Scientist: The target is a bacterial HicA family toxin from a type II toxin-antitoxin system, and the binder is an antibody Fv.

Target: MKLPRDLGGVELARLLCKHFGYRQVNQEGSHMILQTDAPRSHRLSVPAHPVLRPGTLNAILRAVADAKGIAKEDILRHL

Starting design: VH: QVQLQESGAEVMKPGASVKISCKATGYKIADADIEWMKQRPGGGLEYIGEIYPGSGNTYYNEKFKGKATFTADTSSNTAYMQLSSLTSEDSAVYYCARSRYITGYWGQGTTLTVSS VL: DIELTQSPATLSVTPGDSVSLSCRASQSVFSVLHWYQQKSHEPPRLLIKYANILMSGIPSRFSGSGSGTDFTLSINSVETEDFGMYFCGQVTVLLITFGGGTKLEIK

The predicted pose of the binder on its target:
């Protein structure tokens, strides 16, 4: 699957919170700090940029996939 | 071209239920959240909640829990909102919107009138 | 919950005037603030995302500015097609919140 070129950080953070068990626990500047406790504790920073650069987006997707024990494609299907 | 086509206007009595549909063309509804909004006379907009039709996952604004219920049929590419126990406070225009891009695609709206 | 306060409630102008519409957030939303136009009997239309990014197809006479709590939508040389309601909106991970709106009407 290709990475979307028009995805914003708030859109991604909502997706992670609504579908992948994250919750926002803090805001550090324009970065949303997300936390999940299942299957293990994992903390993630998502910038509230209008469009996430492909490198940033890919890094976030990989981190979530690793933390959740899923494929990146499972996240991308929501996009 | 992404389009959202809502069902037609409804006139209902207090205590009834209504089901509003939102048919998408130009994309698969399984691939994006569908958001629902209420606009009362006078213009105020309220977020009701959303459904991800691919999984059936829903989120409801606390104000609308128990009032609104979302479903979807991915084979017909259609999302639904049911409103229960109607009162005059439910008289409004209801919009569905595609969530992916900060609600950039909106349906045309469904006018609901609840009167006795 | 974040509240968005729009002012003025109504702005009466003559075509050709330049105007500014205000939106104030109850707490910082950084740059995550969007502007919508709604003409009579139409759904809202996204004009500007993230405070200052003009959506494709929107005339360049529209612009947005601000960050934190204070935001402005500006229209240079209002045209007759611009009359209608204008809303600011804010999206969090949980909710979408709208301001009460500003009606732009002909003087």
């Amino acid at each position: 699957m290709k990475l979307p070129r028009d995805l914003g950080g708030v859109e991604l953070a909502r997706l992670l919170c609504k579908h992948f068990g994250y919750r926002q626990v803090n805001q550090e500047g324009s970065h949303m700090i997300l936390q999940t406790d299942a299957p293990r504790s994992h903390r993630l920073s998502v910038p509230a940029h209008p469009v996430l650069r492909p490198g940033t987006l890919n890094a976030i997707l990989r981190a979530v996939a690793d933390a959740k024990g899923i494929a990146k494609e499972d996240i991308l299907r929501h996009l | 071209q992404v389009q959202l086509q809502e069902s037609g206007a409804e006139v209902m009595k207090p205590g009834a239920s209504v089901k509003i549909s939102c048919k998408a063309t130009g994309y698969k509804i399984a691939d994006a959240d569908i958001e629902w909004m209420k606009q009362r006379p006078g213009g105020g907009l309220e977020y009701i909640g959303e459904i991800y039709p691919g999984s059936g996952n829903t989120y409801y604004n606390e104000k609308f829990k128990g009032k609104a219920t979302f479903t979807a049929d991915t084979s017909s590419n259609t999302a639904y909102m049911q409103l229960s126990s109607l009162t005059s406070e439910d008289s409004a225009v209801y919009y569905c919107a595609r969530s992916r891009y900060i609600t950039g695609y909106w349906g045309q709206g469904t006018t609901l009138t609840v009167s006795s | 919950d974040i509240e968005l306060t729009q002012s003025p409630a109504t702005l009466s102008v003559t075509p050709g005037d330049s105007v500014s519409l205000s939106c104030r957030a109850s707490q910082s939303v950084f740059s995550v603030l969007h502007w919508y136009q709604q003409k009579s009997h139409e759904p809202p239309r996204l004009l500007i995302k993230y405070a200052n990014i003009l959506m494709s197809g929107i005339p360049s006479r529209f612009s947005g500015s601000g960050s934190g709590t204070d935001f402005t939508l500006s229209i240079n040389s209002v045209e007759t097609e611009d009359f209608g309601m204008y809303f600011c909106g804010q999206v969090t991970v949980l909710l979408i919140t709208f301001g009460g709106g500003t009606k732009l009407e002909i003087k």

Where does it sit?

Colleague: Against the helical residues V10, R14, K18, H19 and H78, and the loop residues D6 and P50. Target residues have no prefix, H: and L: mark the heavy and light chains, and numbering is sequential along each chain. Structures and binding effects alike are computed, not measured.

Scientist: What does L:V29->I/L:S31->N/L:Y50->F do?

Colleague: It gives a predicted loss, so the start remains the best design so far. In CDR-L2, phenylalanine keeps the tyrosine's contact with P50 but not H49. In CDR-L1, position 29 stays off the target and L:N31 only grazes A48. New contacts with R14 and K18 elsewhere apparently don't compensate.

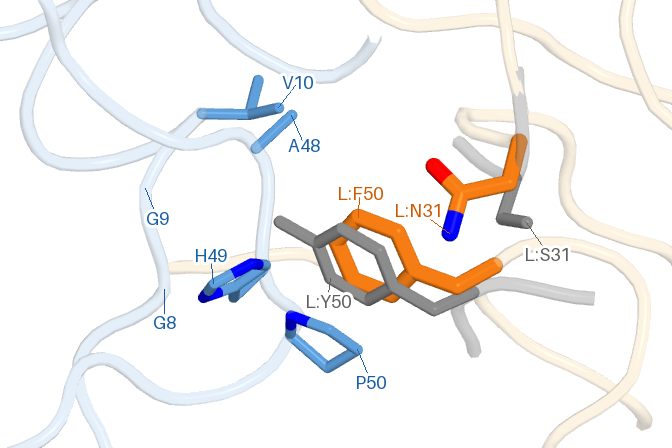
L:Y50->F and L:S31->N near A48, H49 and P50, with old side chains gray, new ones orange and target residues blue. Each close-up shows one of several predicted models, with close polar atoms joined by dashes; a bond that most other predictions lack is treated as absent in the text.

Scientist: And H:R100->K/L:Y50->F?

Colleague: That mutant is predicted to bind far worse. H:R100 in CDR-H3 forms a salt bridge with D6, which the shorter lysine might not preserve. The model cannot place the mutant reliably, so that is conjecture.

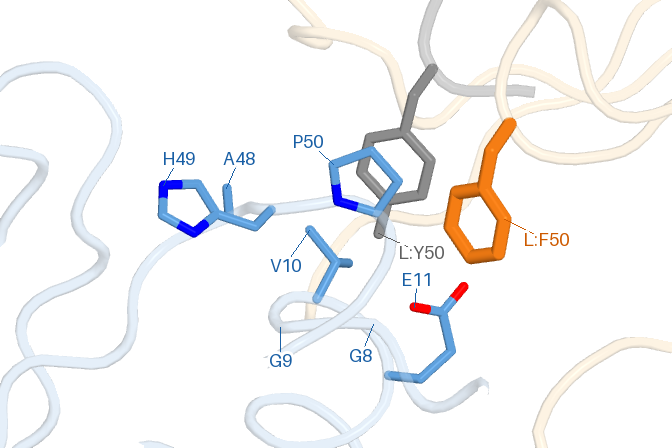
L:Y50->F near V10, E11, H49 and P50.

Scientist: How about H:Y52->F/L:Y50->L/L:I96->L?

Colleague: A large predicted loss. The original tyrosines rest against H19 and H78 from CDR-H2 and against H49 and P50 from CDR-L2, while L:I96 skims R14. With no dependable structure for the mutant, the cause stays open.

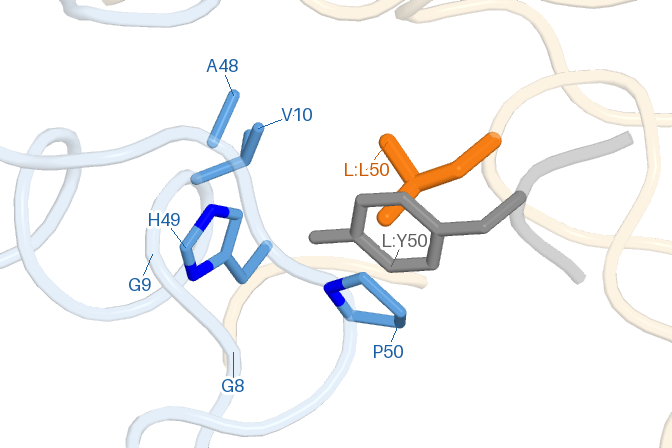
L:Y50->L near A48, H49 and P50.

Scientist: What about H:Y52->K/L:Y50->R?

Colleague: It is expected to hurt. The antibody shifts, and L:R50 trades the H49 and P50 contacts for a salt bridge with E11. H:K52 keeps H78 but leaves H19, which also loses its hydrogen bond to H:D33. The new charge pairing may not repay those losses.

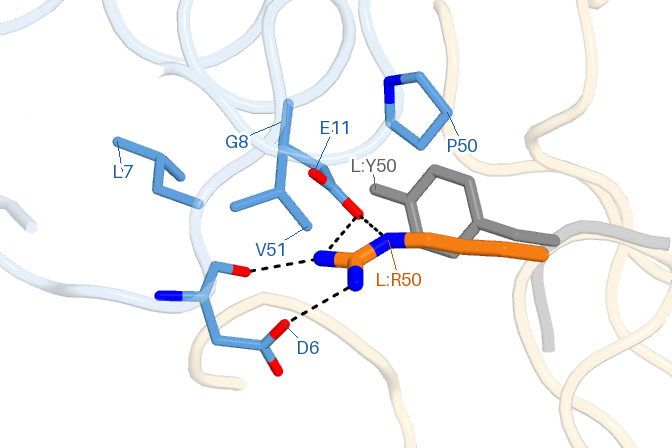
L:Y50->R near E11 and P50, with the old binder overlaid on the new pose.

Scientist: What happens with H:E50->D/H:R100->K/H:Y101->R?

Colleague: This is computed to be favorable, and becomes the best design so far. Where the tyrosine hardly reached E11, H:R101 takes over the D6 salt bridge and lies against L7, E11 and L79. H:K100 moves to H78 and L79, and H:D50 in CDR-H2 preserves the salt bridges with R14 and K18. Arginine's charged tip and long stem plausibly suit this acidic yet partly hydrophobic patch, though no mutation is tested alone.

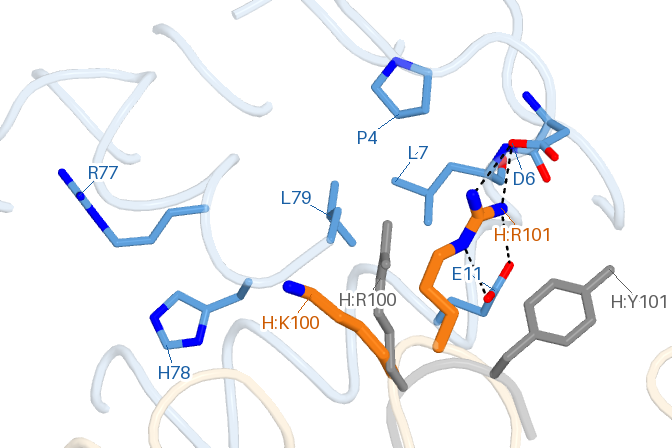
H:Y101->R and H:R100->K near D6, L7, E11, H78 and L79, with the old binder overlaid on the new pose.

Scientist: From there, H:D33->E/H:Y52->S/H:Y59->N?

Colleague: Expect a weaker binder. In CDR-H1, H:E33 swaps the H19 hydrogen bond for a salt bridge with K18. Serine is too small to cover H19 and H78 as the tyrosine does, which may be the cost. Position 59 stays marginal.

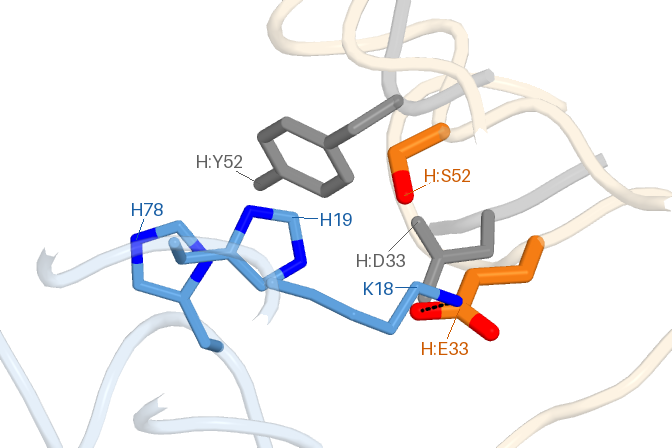
H:Y52->S and H:D33->E near K18, H19 and H78.

Scientist: And H:R101->Y/L:I96->Q?

Colleague: It is computed to be strongly unfavorable. Tyrosine lies against P4, D6, L7 and L79 but cannot form the salt bridge. Position 96 only brushes R14 either way, so the missing charge is the likelier cause.

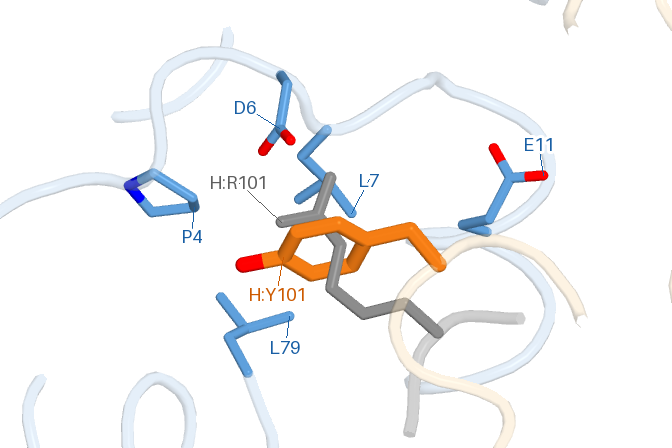
H:R101->Y near P4, D6, L7, E11 and L79.

Scientist: How does H:Y52->N/H:K100->V/L:T92->Q fare?

Colleague: It is predicted to bind much worse. H:N52 hydrogen-bonds to H19 but leaves H78, and H:V100 loses both H78 and L79. L:Q92 keeps the backbone hydrogen bond to R14. Uncovering H78 probably matters, although framework H:Y47 also loses its bonds to R14 and K18.

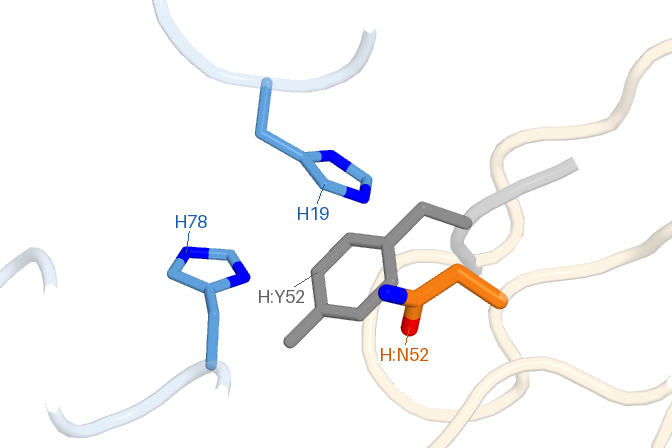
H:Y52->N near H19 and H78.

Scientist: What of L:L94->F/L:I96->L, in CDR-L3?

Colleague: The pair is expected to hurt. L:F94 leans on C17 and K18, but the leucine's backbone hydrogen bonds to R14 and K18 disappear, perhaps because the ring displaces the loop. Position 96 remains peripheral.

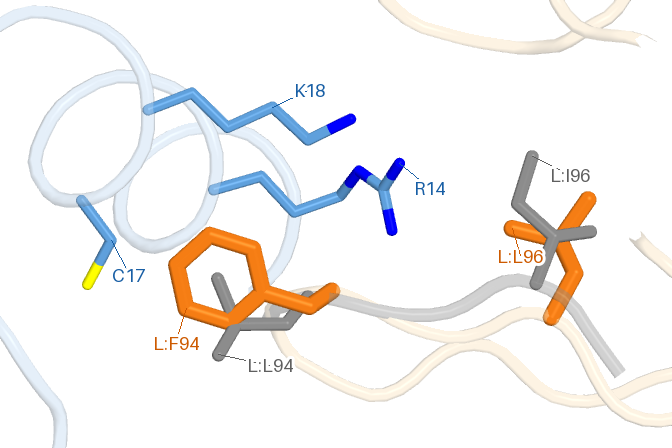
L:L94->F and L:I96->L near R14, C17 and K18.

Scientist: And H:E35->G/H:D50->R?

Colleague: The predicted loss is large, and no trustworthy complex emerges. H:E35 sits near R14, and H:D50 pairs with R14 and K18. Removing both acids and facing those basic residues with arginine probably creates repulsion.

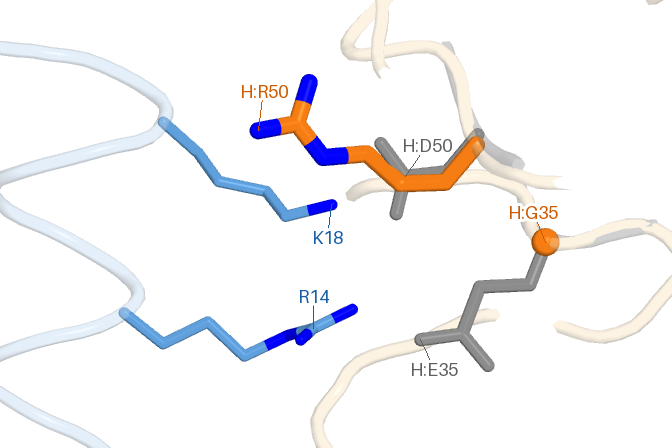
H:D50->R and H:E35->G near R14 and K18, with the mutant overlaid on the earlier pose.

Scientist: What does H:I102->F/L:V93->F give?

Colleague: A predicted loss. H:F102 meets E11 more fully than isoleucine does, and L:F93 exchanges A13 for Q24 while keeping C17 and its backbone bond to R14. Elsewhere, H:Y47 loses K18 and L:Y50 loses E11, so the added bulk may unsettle neighbors.

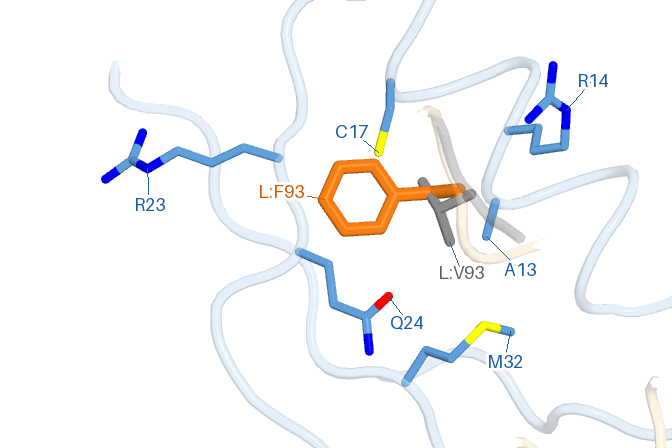
L:V93->F near A13, R14, C17 and Q24.

Scientist: How about H:D33->N/L:L94->G?

Colleague: It is expected to be a far weaker binder. Aspartate hydrogen-bonds to H19, and the leucine's backbone to R14 and K18. Neutralizing one and loosening the other could disrupt both, but the mutant's placement is too uncertain to tell.

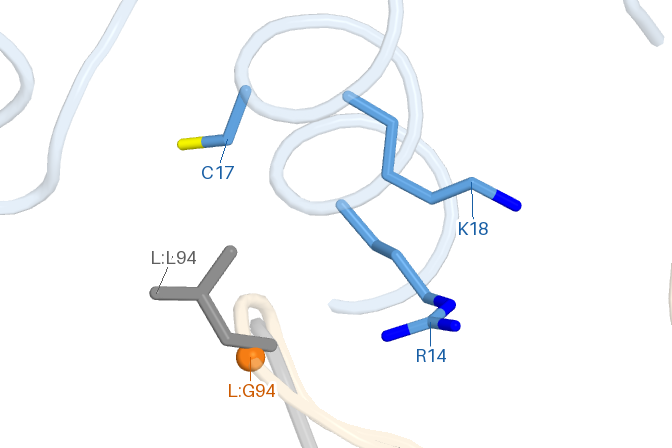
L:L94->G near R14, C17 and K18.

Scientist: And L:F30->N/L:S31->N?

Colleague: A predicted gain, making this the best design so far. Phenylalanine rests on the target's S30 and A48, whereas L:N30 hydrogen-bonds to the A48 backbone and contacts P50. A small amide plausibly suits that exposed loop. Position 31 only skims P50 before and after, so position 30 seems the likelier contributor.

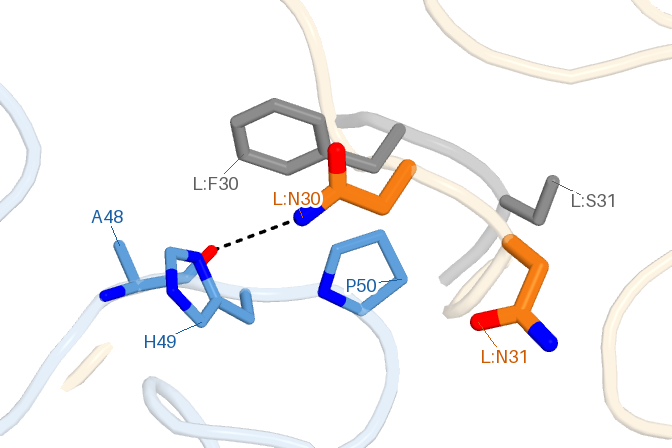
L:F30->N and L:S31->N near A48, H49 and P50, with the old binder overlaid on the new pose.

Scientist: On that background, H:K100->N/L:V93->F?

Colleague: It is expected to hurt badly. Lysine here reaches the R77 backbone and H78, while asparagine holds neither. L:F93 adds Q24, M32 and L34 to the valine's contacts, yet L:N30 loses its A48 bond. Broader packing apparently cannot replace those anchors.

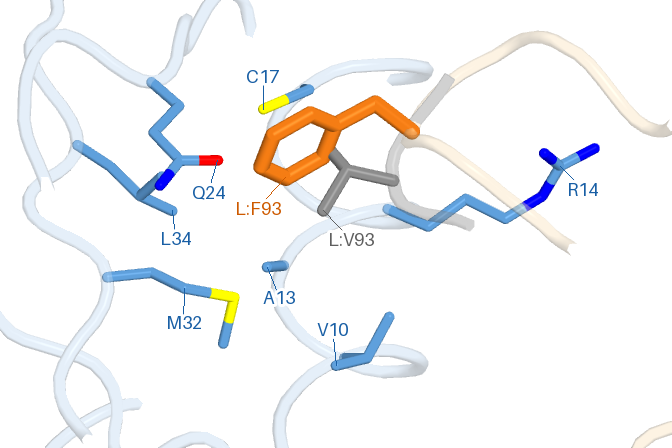
L:V93->F near A13, C17, Q24, M32 and L34.

Scientist: What about H:R101->S/L:Y50->F/L:L95->N?

Colleague: That is computed to be very unfavorable, with no reliable placement. Serine cannot reproduce the arginine's salt bridges, now to D6 and E11, and phenylalanine lacks the hydroxyl that bonds to E11. L:L95 binds R14 through its backbone, so the asparagine's effect is harder to judge.

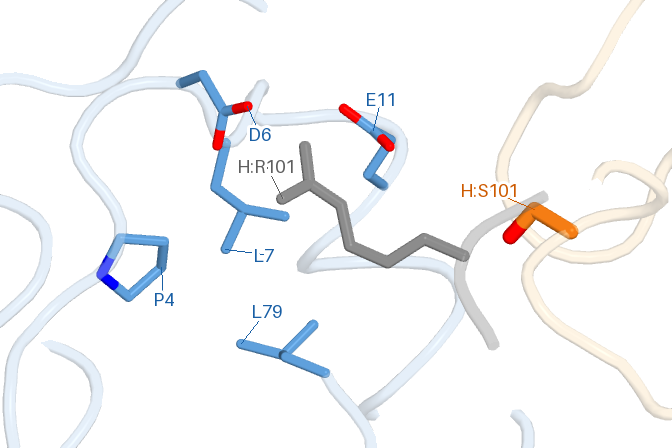
H:R101->S near D6, L7, E11 and L79, with the mutant overlaid on the earlier pose.

Scientist: And L:Y50->M/L:V91->F?

Colleague: This mutant is predicted to bind better and is carried forward. Methionine stays against E11 without the tyrosine's hydrogen bond, and L:F91 touches R14 less than valine does. Elsewhere, H:N57 bonds to the K18 backbone and L:N30 and L:V32 meet V10, but H:D50 loses its R14 salt bridge. The contacts don't clearly explain the gain.

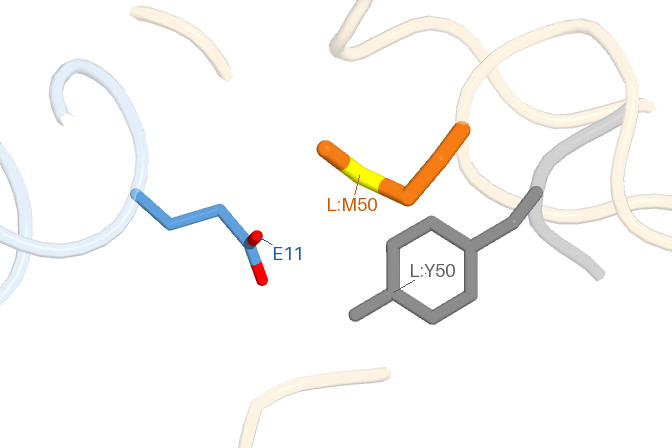
L:Y50->M beside E11.

Scientist: Which design is best overall?

Colleague: That one, carrying H:E50->D/H:R100->K/H:Y101->R/L:F30->N/L:S31->N/L:Y50->M/L:V91->F. It is predicted to bind far better than the start, with a confidently modelled interface.

Final design: VH: QVQLQESGAEVMKPGASVKISCKATGYKIADADIEWMKQRPGGGLEYIGDIYPGSGNTYYNEKFKGKATFTADTSSNTAYMQLSSLTSEDSAVYYCARSKRITGYWGQGTTLTVSS VL: DIELTQSPATLSVTPGDSVSLSCRASQSVNNVLHWYQQKSHEPPRLLIKMANILMSGIPSRFSGSGSGTDFTLSINSVETEDFGMYFCGQFTVLLITFGGGTKLEIK

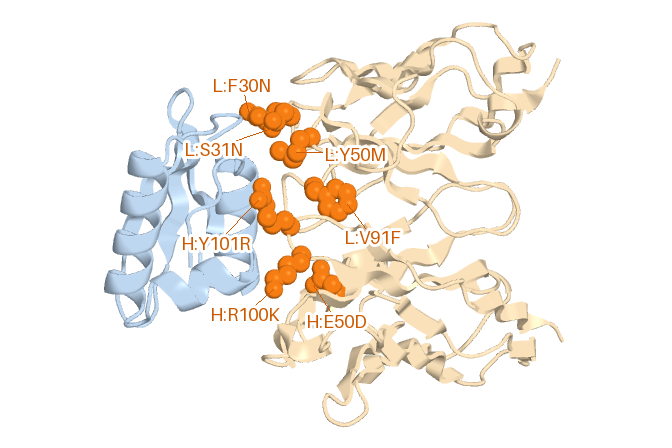
The final complex, with the target pale blue, the binder pale orange and side chains that differ from the start as orange spheres.

Scientist: So what does this target want?

Colleague: The predictions favor matching its charges: arginine at H:101 for D6 and E11, and acids at H:33 and H:50 facing K18 and H19. They favor tyrosine at H:52 across H19 and H78, and the long lysine at H:100, alongside H:R101, reaching R77 and H78.

On the light chain, they favor asparagine at L:30 for the A48 backbone, and aliphatic residues at L:93 and L:94, whose backbone holds R14. Methionine at L:50 works together with L:F91.

Because every mutant combines changes, individual preferences remain inferences. Still, the predictions argue against a positive charge at H:50, a neutral residue at H:101, short side chains at H:52 or H:100, and phenylalanine at L:93 or L:94, even where it adds contact.